Substitutions in a minibinder against a Bacillales flagellar operon protein

The site on this Bacillales flagellar operon protein posed a mixed chemical problem: exposed strand edges offered backbone hydrogen bonds, while the nonpolar surface beside them was bordered by charged side chains. A 65-residue minibinder had to accommodate all three. Nothing was assayed; all structures and effects on binding were predicted by a model.

Target sequence: MSVRIDQFNHYQPLQPRKQSAKQNVSFGQLLNNELIDQRLKISKHAQERLNQRQITLSDEEWSSIERKVGEARQMGVNDSLVLVSDAALIINAKNNTVITAMDREEAKTQIFTNINGTIIMD

Starting binder sequence: SPPPPYKYGVFFHIDFLFPGGEKKPVPLIILIPSKERAEKIAEKIKEKAKEKNMTVEDVMEIVED

Predicted starting complex, target first:
């Protein structure tokens, strides 16, 4: 049974352009755009607070924060409180933005209620 | 113990009172460099939370050792 494709080239409409599984190829570009949009931004207020508290996080620490905040965003979370090293950050996961960094005086008065559940992630 | 990337995290669901007075459910995410410390910290937090409402400072103290 031989191939009938050549006759159907005409019908296979189209050829290159139409079937250009361009959608498949552009998935990589789309993912790159999403990753770029997922980079963590630091508001001017948060930057001032980090400077005032002399908090310096390494690139690897920031990458860990970005990854964990991304996981929280996938769970539908808008805001999160992130503790890393000696810093407490309030991060808007929807906008991927560090809104502020909490100083120790604020930490004394900021109360958690209804602490529920524990998950250890690697 | 070198300064490793924070591979592990302890994750709680909390109701947090934000500085502007808004109370909302949020995740508390604590980044910890080792699994063993993460487990100890999570256990201490769960135990302390049964006794009282916790502050951010209470959690920072537990994390600091």
């Amino acid at each position: 049974m031989s191939v009938r494709i050549d006759q159907f080239n005409h019908y296979q409409p189209l050829q290159p352009r139409k079937q250009s599984a361009k959608q498949n190829v552009s998935f990589g570009q789309l993912l790159n755009n999403e990753l770029i949009d997922q980079r963590l931004k630091i508001s001017k207020h948060a930057q001032e607070r980090l400077n005032q508290r002399q908090i310096t996080l390494s690139d690897e620490e920031w990458s860990s924060i970005e990854r964990k905040v991304g996981e929280a965003r996938q769970m539908g979370v808008n805001d999160s409180l992130v503790l890393v090293s000696d810093a407490a950050l309030i991060i808007n996961a929807k906008n991927n933005t560090v809104i502020t960094a909490m100083d120790r005086e604020e930490a004394k008065t900021q109360i958690f209620t209804n602490i529920n559940g524990t998950i250890i992630m690697d | 113990s070198p300064p490793p990337p924070y591979k592990y995290g302890v994750f709680f669901h909390i109701d947090f009172l934000f500085p502007g007075g808004e109370k909302k459910p949020v995740p508390l995410i604590i980044l910890i460099p080792s699994k063993e410390r993460a487990e100890k910290i999570a256990e201490k937090i769960k135990e302390k939370a049964k006794e009282k409402n916790m502050t951010v400072e209470d959690v920072m103290e537990i994390v600091e050792d």

Each round altered the running best, initially the starting binder. All substitutions were in the binder.

1. The first round combined Leu17→Asn/Leu28→Trp/Thr55→Ser. Leu17 had paired its backbone with target Ile111, Leu28 had rested on target Leu81, Leu83 and Phe112, and Thr55 had touched target Lys108. Under these substitutions, predicted affinity fell sharply. No reliable complex emerged. Tryptophan may have overfilled the nonpolar patch, but its effect was not isolated.

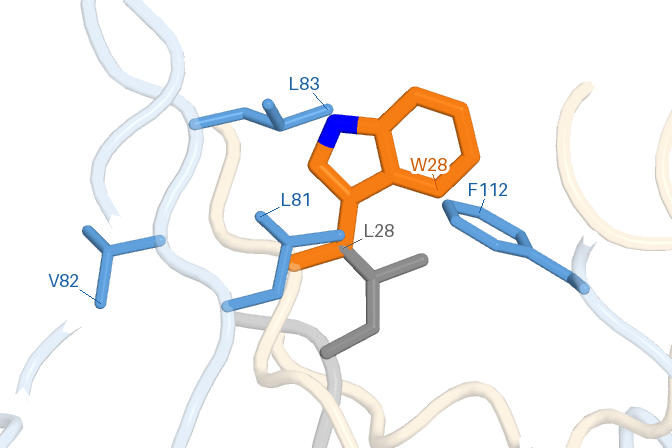
Leu28→Trp laid onto the earlier pose near target Leu81, Leu83 and Phe112, with the old side chain gray, the new one orange and target residues blue. In every panel, a dashed line is a polar contact in that particular model; the text follows the consensus of the predictions, so the two can differ.

2. Next came Phe12→Tyr/Lys24→Arg/Leu28→Asn. Phe12 had lain against target Ile115, Gly117 and Thr118, Lys24 had formed a salt bridge with target Asp79, and Leu28 had occupied its nonpolar patch. The combination greatly hurt modelled binding. Placement was again uncertain. A polar amide among hydrophobic residues was a plausible, unproven cause.

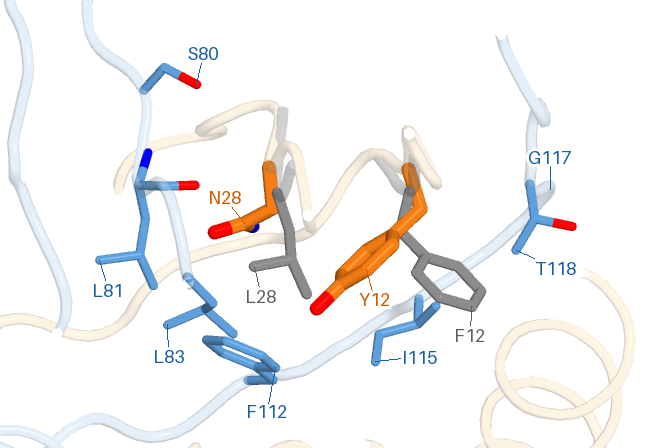
Phe12→Tyr and Leu28→Asn with target Leu81, Leu83, Phe112, Ile115 and Thr118.

3. Met60→Phe replaced a second-helix residue that touched target Arg104. Introduced into the binder, it severely compromised predicted affinity. The model could not place the variant dependably; a rigid ring perhaps fitted poorly where a flexible chain had sat.

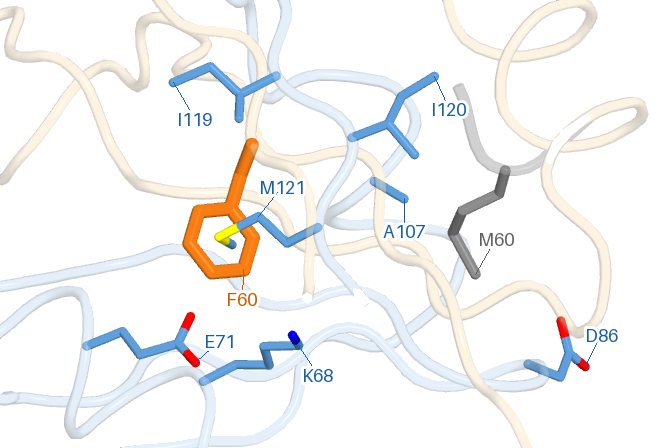
Met60→Phe laid onto the earlier pose, with target residues including Asp86 and Ala107.

4. Met60→Arg altered the same neighbour of target Arg104. Under this variant, the modelled interaction was strongly disfavoured. No trustworthy pose resulted. Charge repulsion was possible, although the loss with phenylalanine too suggested a broader need for a slim, uncharged side chain.

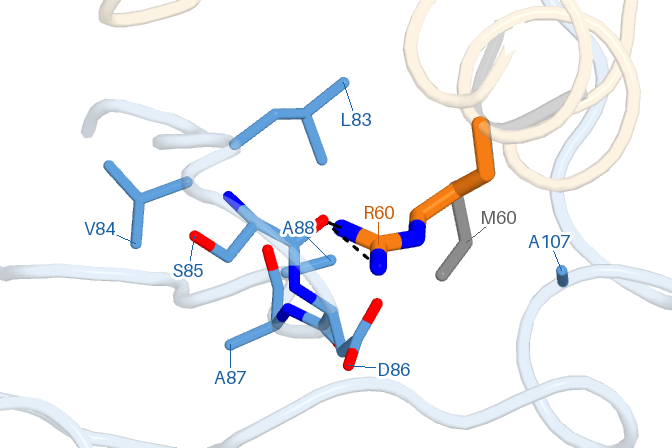
Met60→Arg with target Leu83, Asp86, Ala87, Ala88 and Ala107.

5. Tyr8→His changed a first-strand residue lying against target Asp122. The variant was expected to bind on par with the running best. Histidine hydrogen-bonded to that aspartate, apparently an even trade for tyrosine's packing, and was not retained.

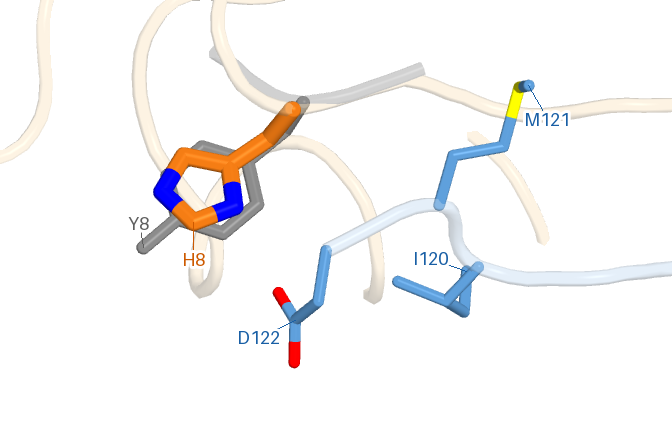
Tyr8→His with target Ile120, Met121 and Asp122.

6. Val59→Leu enlarged a second-helix residue touching target Leu83 and Phe112. The computed interaction lost strength against the running best. Leucine kept both partners and binder Met54 reached target Phe112, but binder Leu28 lost that ring and binder Phe12 left target Thr118. The extra carbon probably crowded a shared surface.

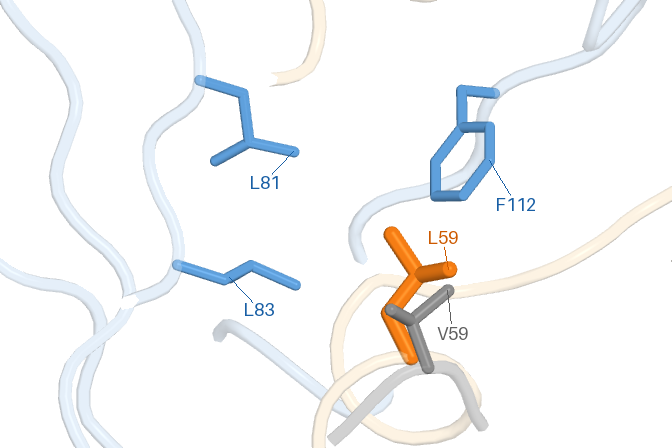
Val59→Leu with target Leu81, Leu83 and Phe112.

7. Leu17→Ile changed the residue whose backbone bonded to target Ile111. Predicted affinity went up, and the substitution was carried forward. The bond persisted and binder Met54 gained target Phe112, though that contact had also appeared in round 6. The contacts thus explained little; β-branched isoleucine may have steadied the strand.

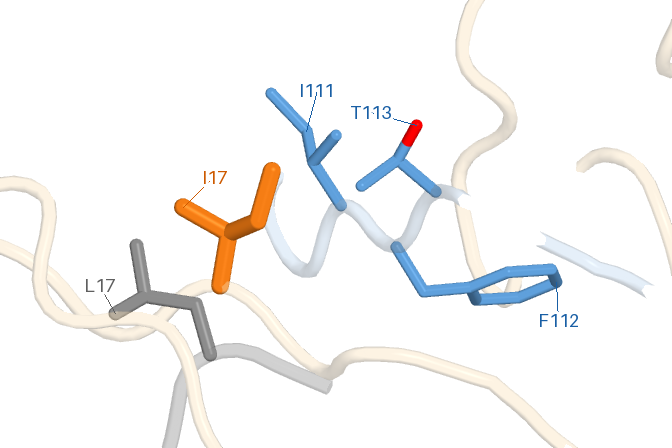
Leu17→Ile with target Ile111, Phe112 and Thr113.

8. Phe11→Ile removed a first-strand ring that touched target Met75, Val77, Ile119 and Met121, at a position backbone-paired with target Ile119. The substitution hurt modelled binding. Only the Met75 contact survived, suggesting that isoleucine was too short to span this hydrophobic surface.

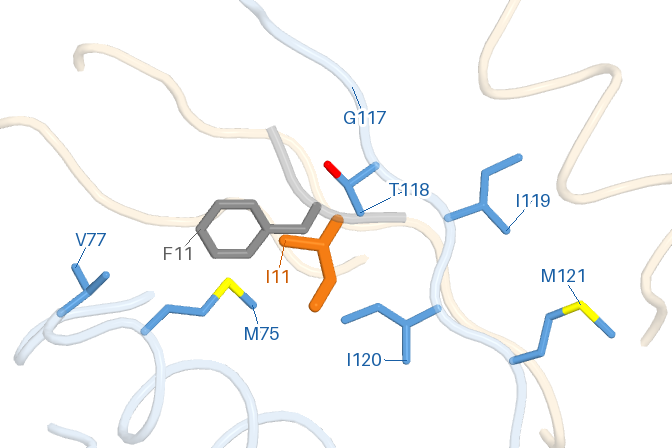
Phe11→Ile with target Met75, Val77, Ile119 and Met121.

9. This round tested Asp15→Thr/Ile29→Val/Glu57→Asp. Asp15 had hydrogen-bonded to target Thr113 and Asn114, Ile29 had touched target Ser80 and Val82, and Glu57 had formed a salt bridge with target Arg104. Together they left predicted affinity badly compromised. The hydrogen bonds and salt bridge remained, but Thr15 and Val29 lost their packing and Asp57 no longer lay against the arginine. Shorter side chains may have loosened the fit.

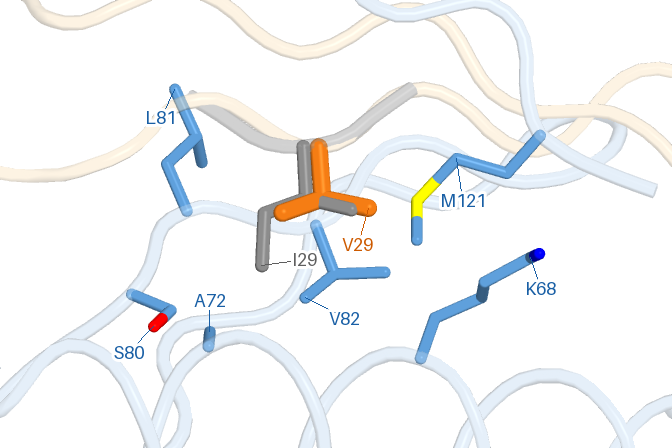
Ile29→Val with target Ser80, Leu81 and Val82.

10. In Phe16→Tyr/Leu31→Phe/Glu64→Arg, Phe16 had touched target Leu81 and Gln110, and Leu31 target Ser64, Ile65, Lys68, Val82 and Val84. Glu64 had paired with target Arg104, close to target Asp86. The computed interaction was heavily disfavoured. Tyr16 added contacts, including a hydrogen bond to target Gln110, and Phe31 kept leucine's partners. Arg64, however, faced a like charge in target Arg104, a likely contributor even though binder Glu61 took up a salt bridge there.

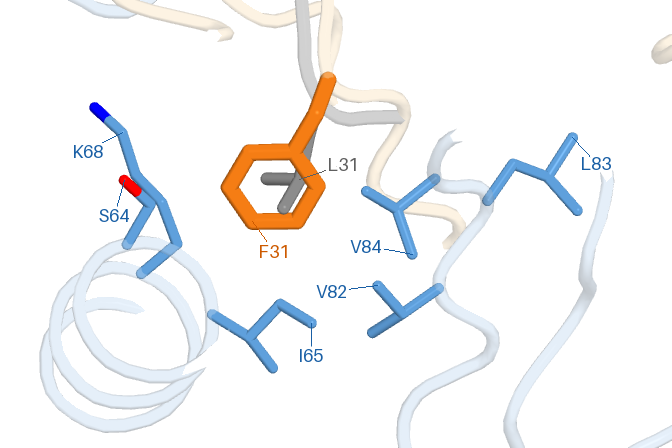
Leu31→Phe with target Ser64, Ile65, Lys68, Val82 and Val84.

11. Gly9→Phe/Phe16→Val/Ile30→Met altered three strand residues. Gly9 had been backbone-paired with target Met121, Phe16 had touched target Leu81 and Gln110, and Ile30 had met target Leu83. Predicted binding was far weaker than for the running best. Phe9 touched target Lys68 but lost the backbone bond, Val16 exchanged target Leu81 for Phe112, and Met30 kept its partner. Bulk at position 9 possibly pried the strands apart.

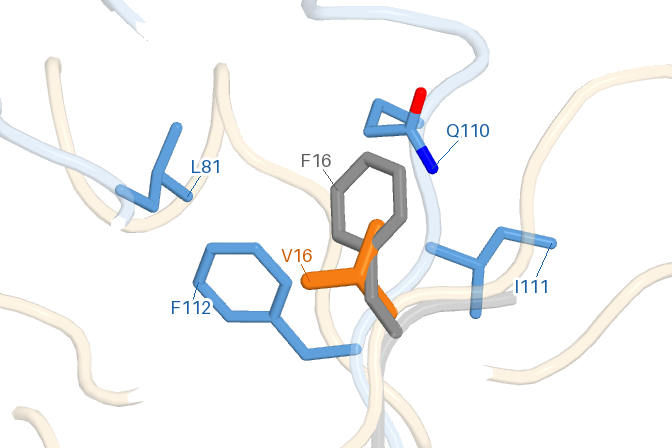
Phe16→Val with target Leu81, Gln110 and Phe112.

12. His13→Asn changed a first-strand residue that touched target Asn116 and paired with its backbone. The modelled interaction gained strength, and this variant became the running best. Asparagine preserved both contacts and added a hydrogen bond to the same residue, probably because its compact amide suited that polar loop.

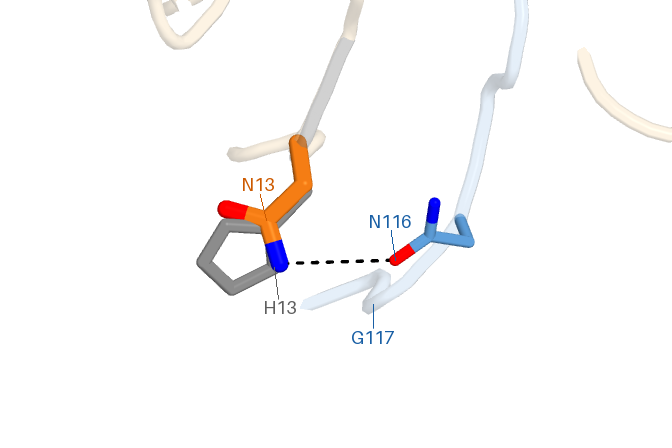
His13→Asn with target Asn116 and Gly117.

13. Tyr6→Phe removed the hydroxyl from a loop residue that touched target Glu61, Ser64 and Val84 and hydrogen-bonded to Ser64. Predicted affinity dropped steeply. The ring kept its other two partners but lost the serine entirely, suggesting that the hydroxyl had anchored this loop.

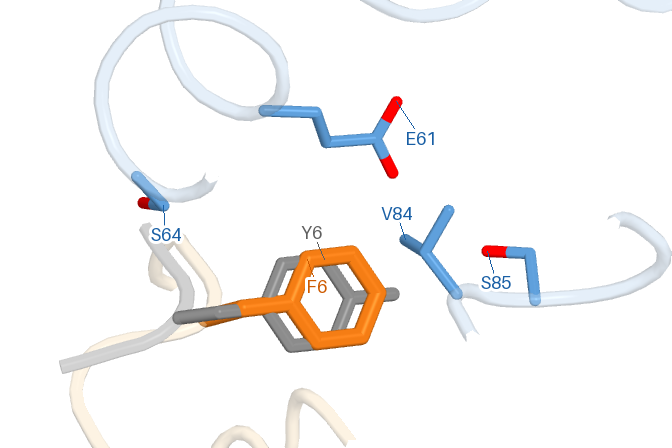
Tyr6→Phe with target Glu61, Ser64, Val84 and Ser85.

14. Asp15→Gln lengthened and neutralised the residue hydrogen-bonded to target Thr113 and Asn114. It hurt computed binding considerably. Backbone pairing with Thr113 held, but the Asn114 bond vanished, as did bonds from binder Tyr6 to target Ser64 and binder Ile17 to target Gln110. Glutamine presumably lacked the geometry or charge that suited this loop.

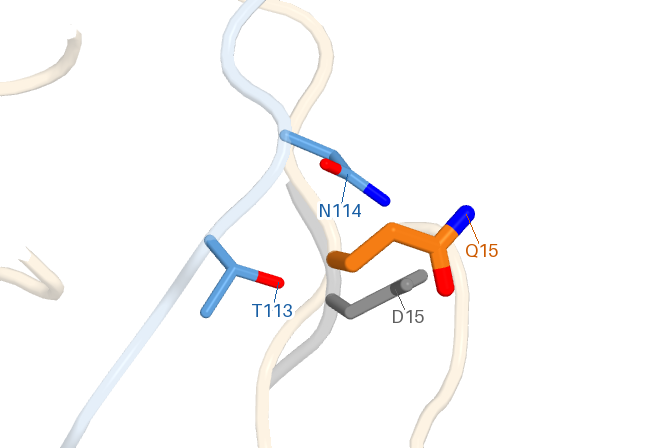
Asp15→Gln with target Thr113 and Asn114.

15. In Val26→Met/Pro27→Leu/Glu57→Asp, Val26 had touched target Ser80, Pro27 had touched target Val77 and paired with target Leu81, and Glu57 had engaged target Arg104, Ala107 and Lys108. Predicted affinity improved, and all three were carried forward. Met26 additionally reached target Asp79 and Ile90. Leu27 gained target Ala72 and a backbone bond to target Asp79, plausibly through the amide hydrogen that proline lacks. Asp57 kept glutamate's contacts, making it a less likely cause of the round 9 loss. No substitution could be credited alone.

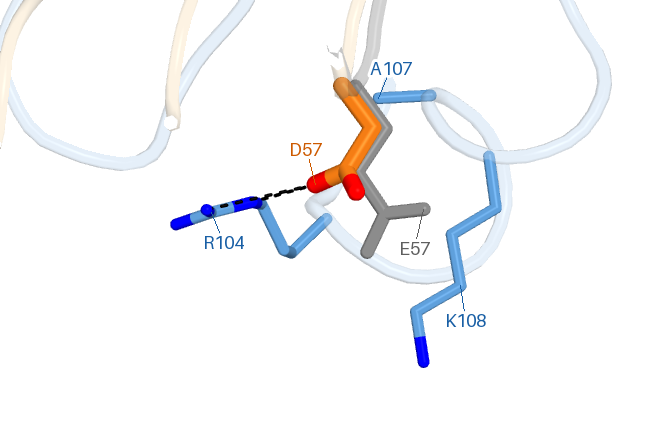
Glu57→Asp with target Arg104, Ala107 and Lys108.

16. Gly9→Ala/Asp15→Gln/Val59→Leu revisited the partners of target Met121, of target Thr113 and Asn114, and of target Leu83 and Phe112, respectively. The modelled interaction was markedly disfavoured. Ala9 kept its backbone bond and touched target Lys68, but Gln15 again lacked the Asn114 bond, and binder Leu28 lost target Leu83 and Phe112. The latter two substitutions had each lowered predicted binding alone, so alanine's effect remained unknown.

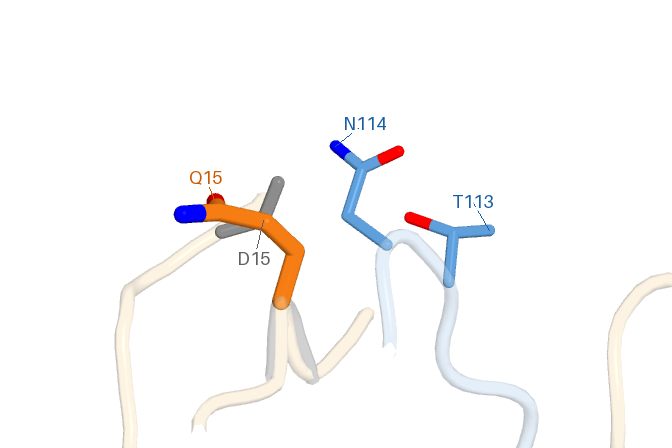
Asp15→Gln with target Thr113 and Asn114.

The best design overall came from round 15 and carried His13→Asn/Leu17→Ile/Val26→Met/Pro27→Leu/Glu57→Asp. It had a confidently modelled interface and was predicted to bind far better than the starting binder.

Final binder sequence: SPPPPYKYGVFFNIDFIFPGGEKKPMLLIILIPSKERAEKIAEKIKEKAKEKNMTVDDVMEIVED

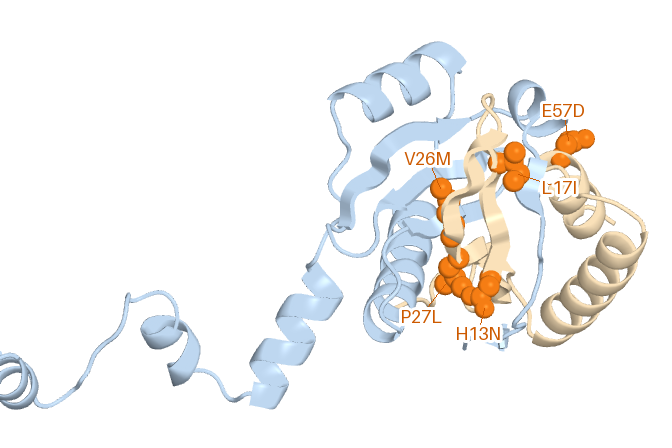
The whole final complex, with the target pale blue, the binder pale orange and side chains differing from the start as orange spheres.

Overall, the predictions favoured a binder whose first strand paired with the target backbone between Ile111 and Met121, and whose second paired with target Asp79, Leu81 and Leu83. Single substitutions supported, on the binder, tyrosine at 6, a broad aromatic ring at 11, a small amide at 13, aspartate at 15, isoleucine at 17, compact valine at 59 and flexible, uncharged methionine at 60. Combined substitutions more tentatively supported glycine at 9, long hydrophobic chains at 26 and 27, leucine at 28 over target Leu81, Leu83 and Phe112, and acids at 57 and 64 facing target Arg104. Position 8 accepted tyrosine or histidine. The changes to avoid, on these predictions, were extra bulk at 59 or 60, positive charge near target Arg104, a shorter side chain at 11, and loss of the hydrogen bonds to target Ser64 and Asn114.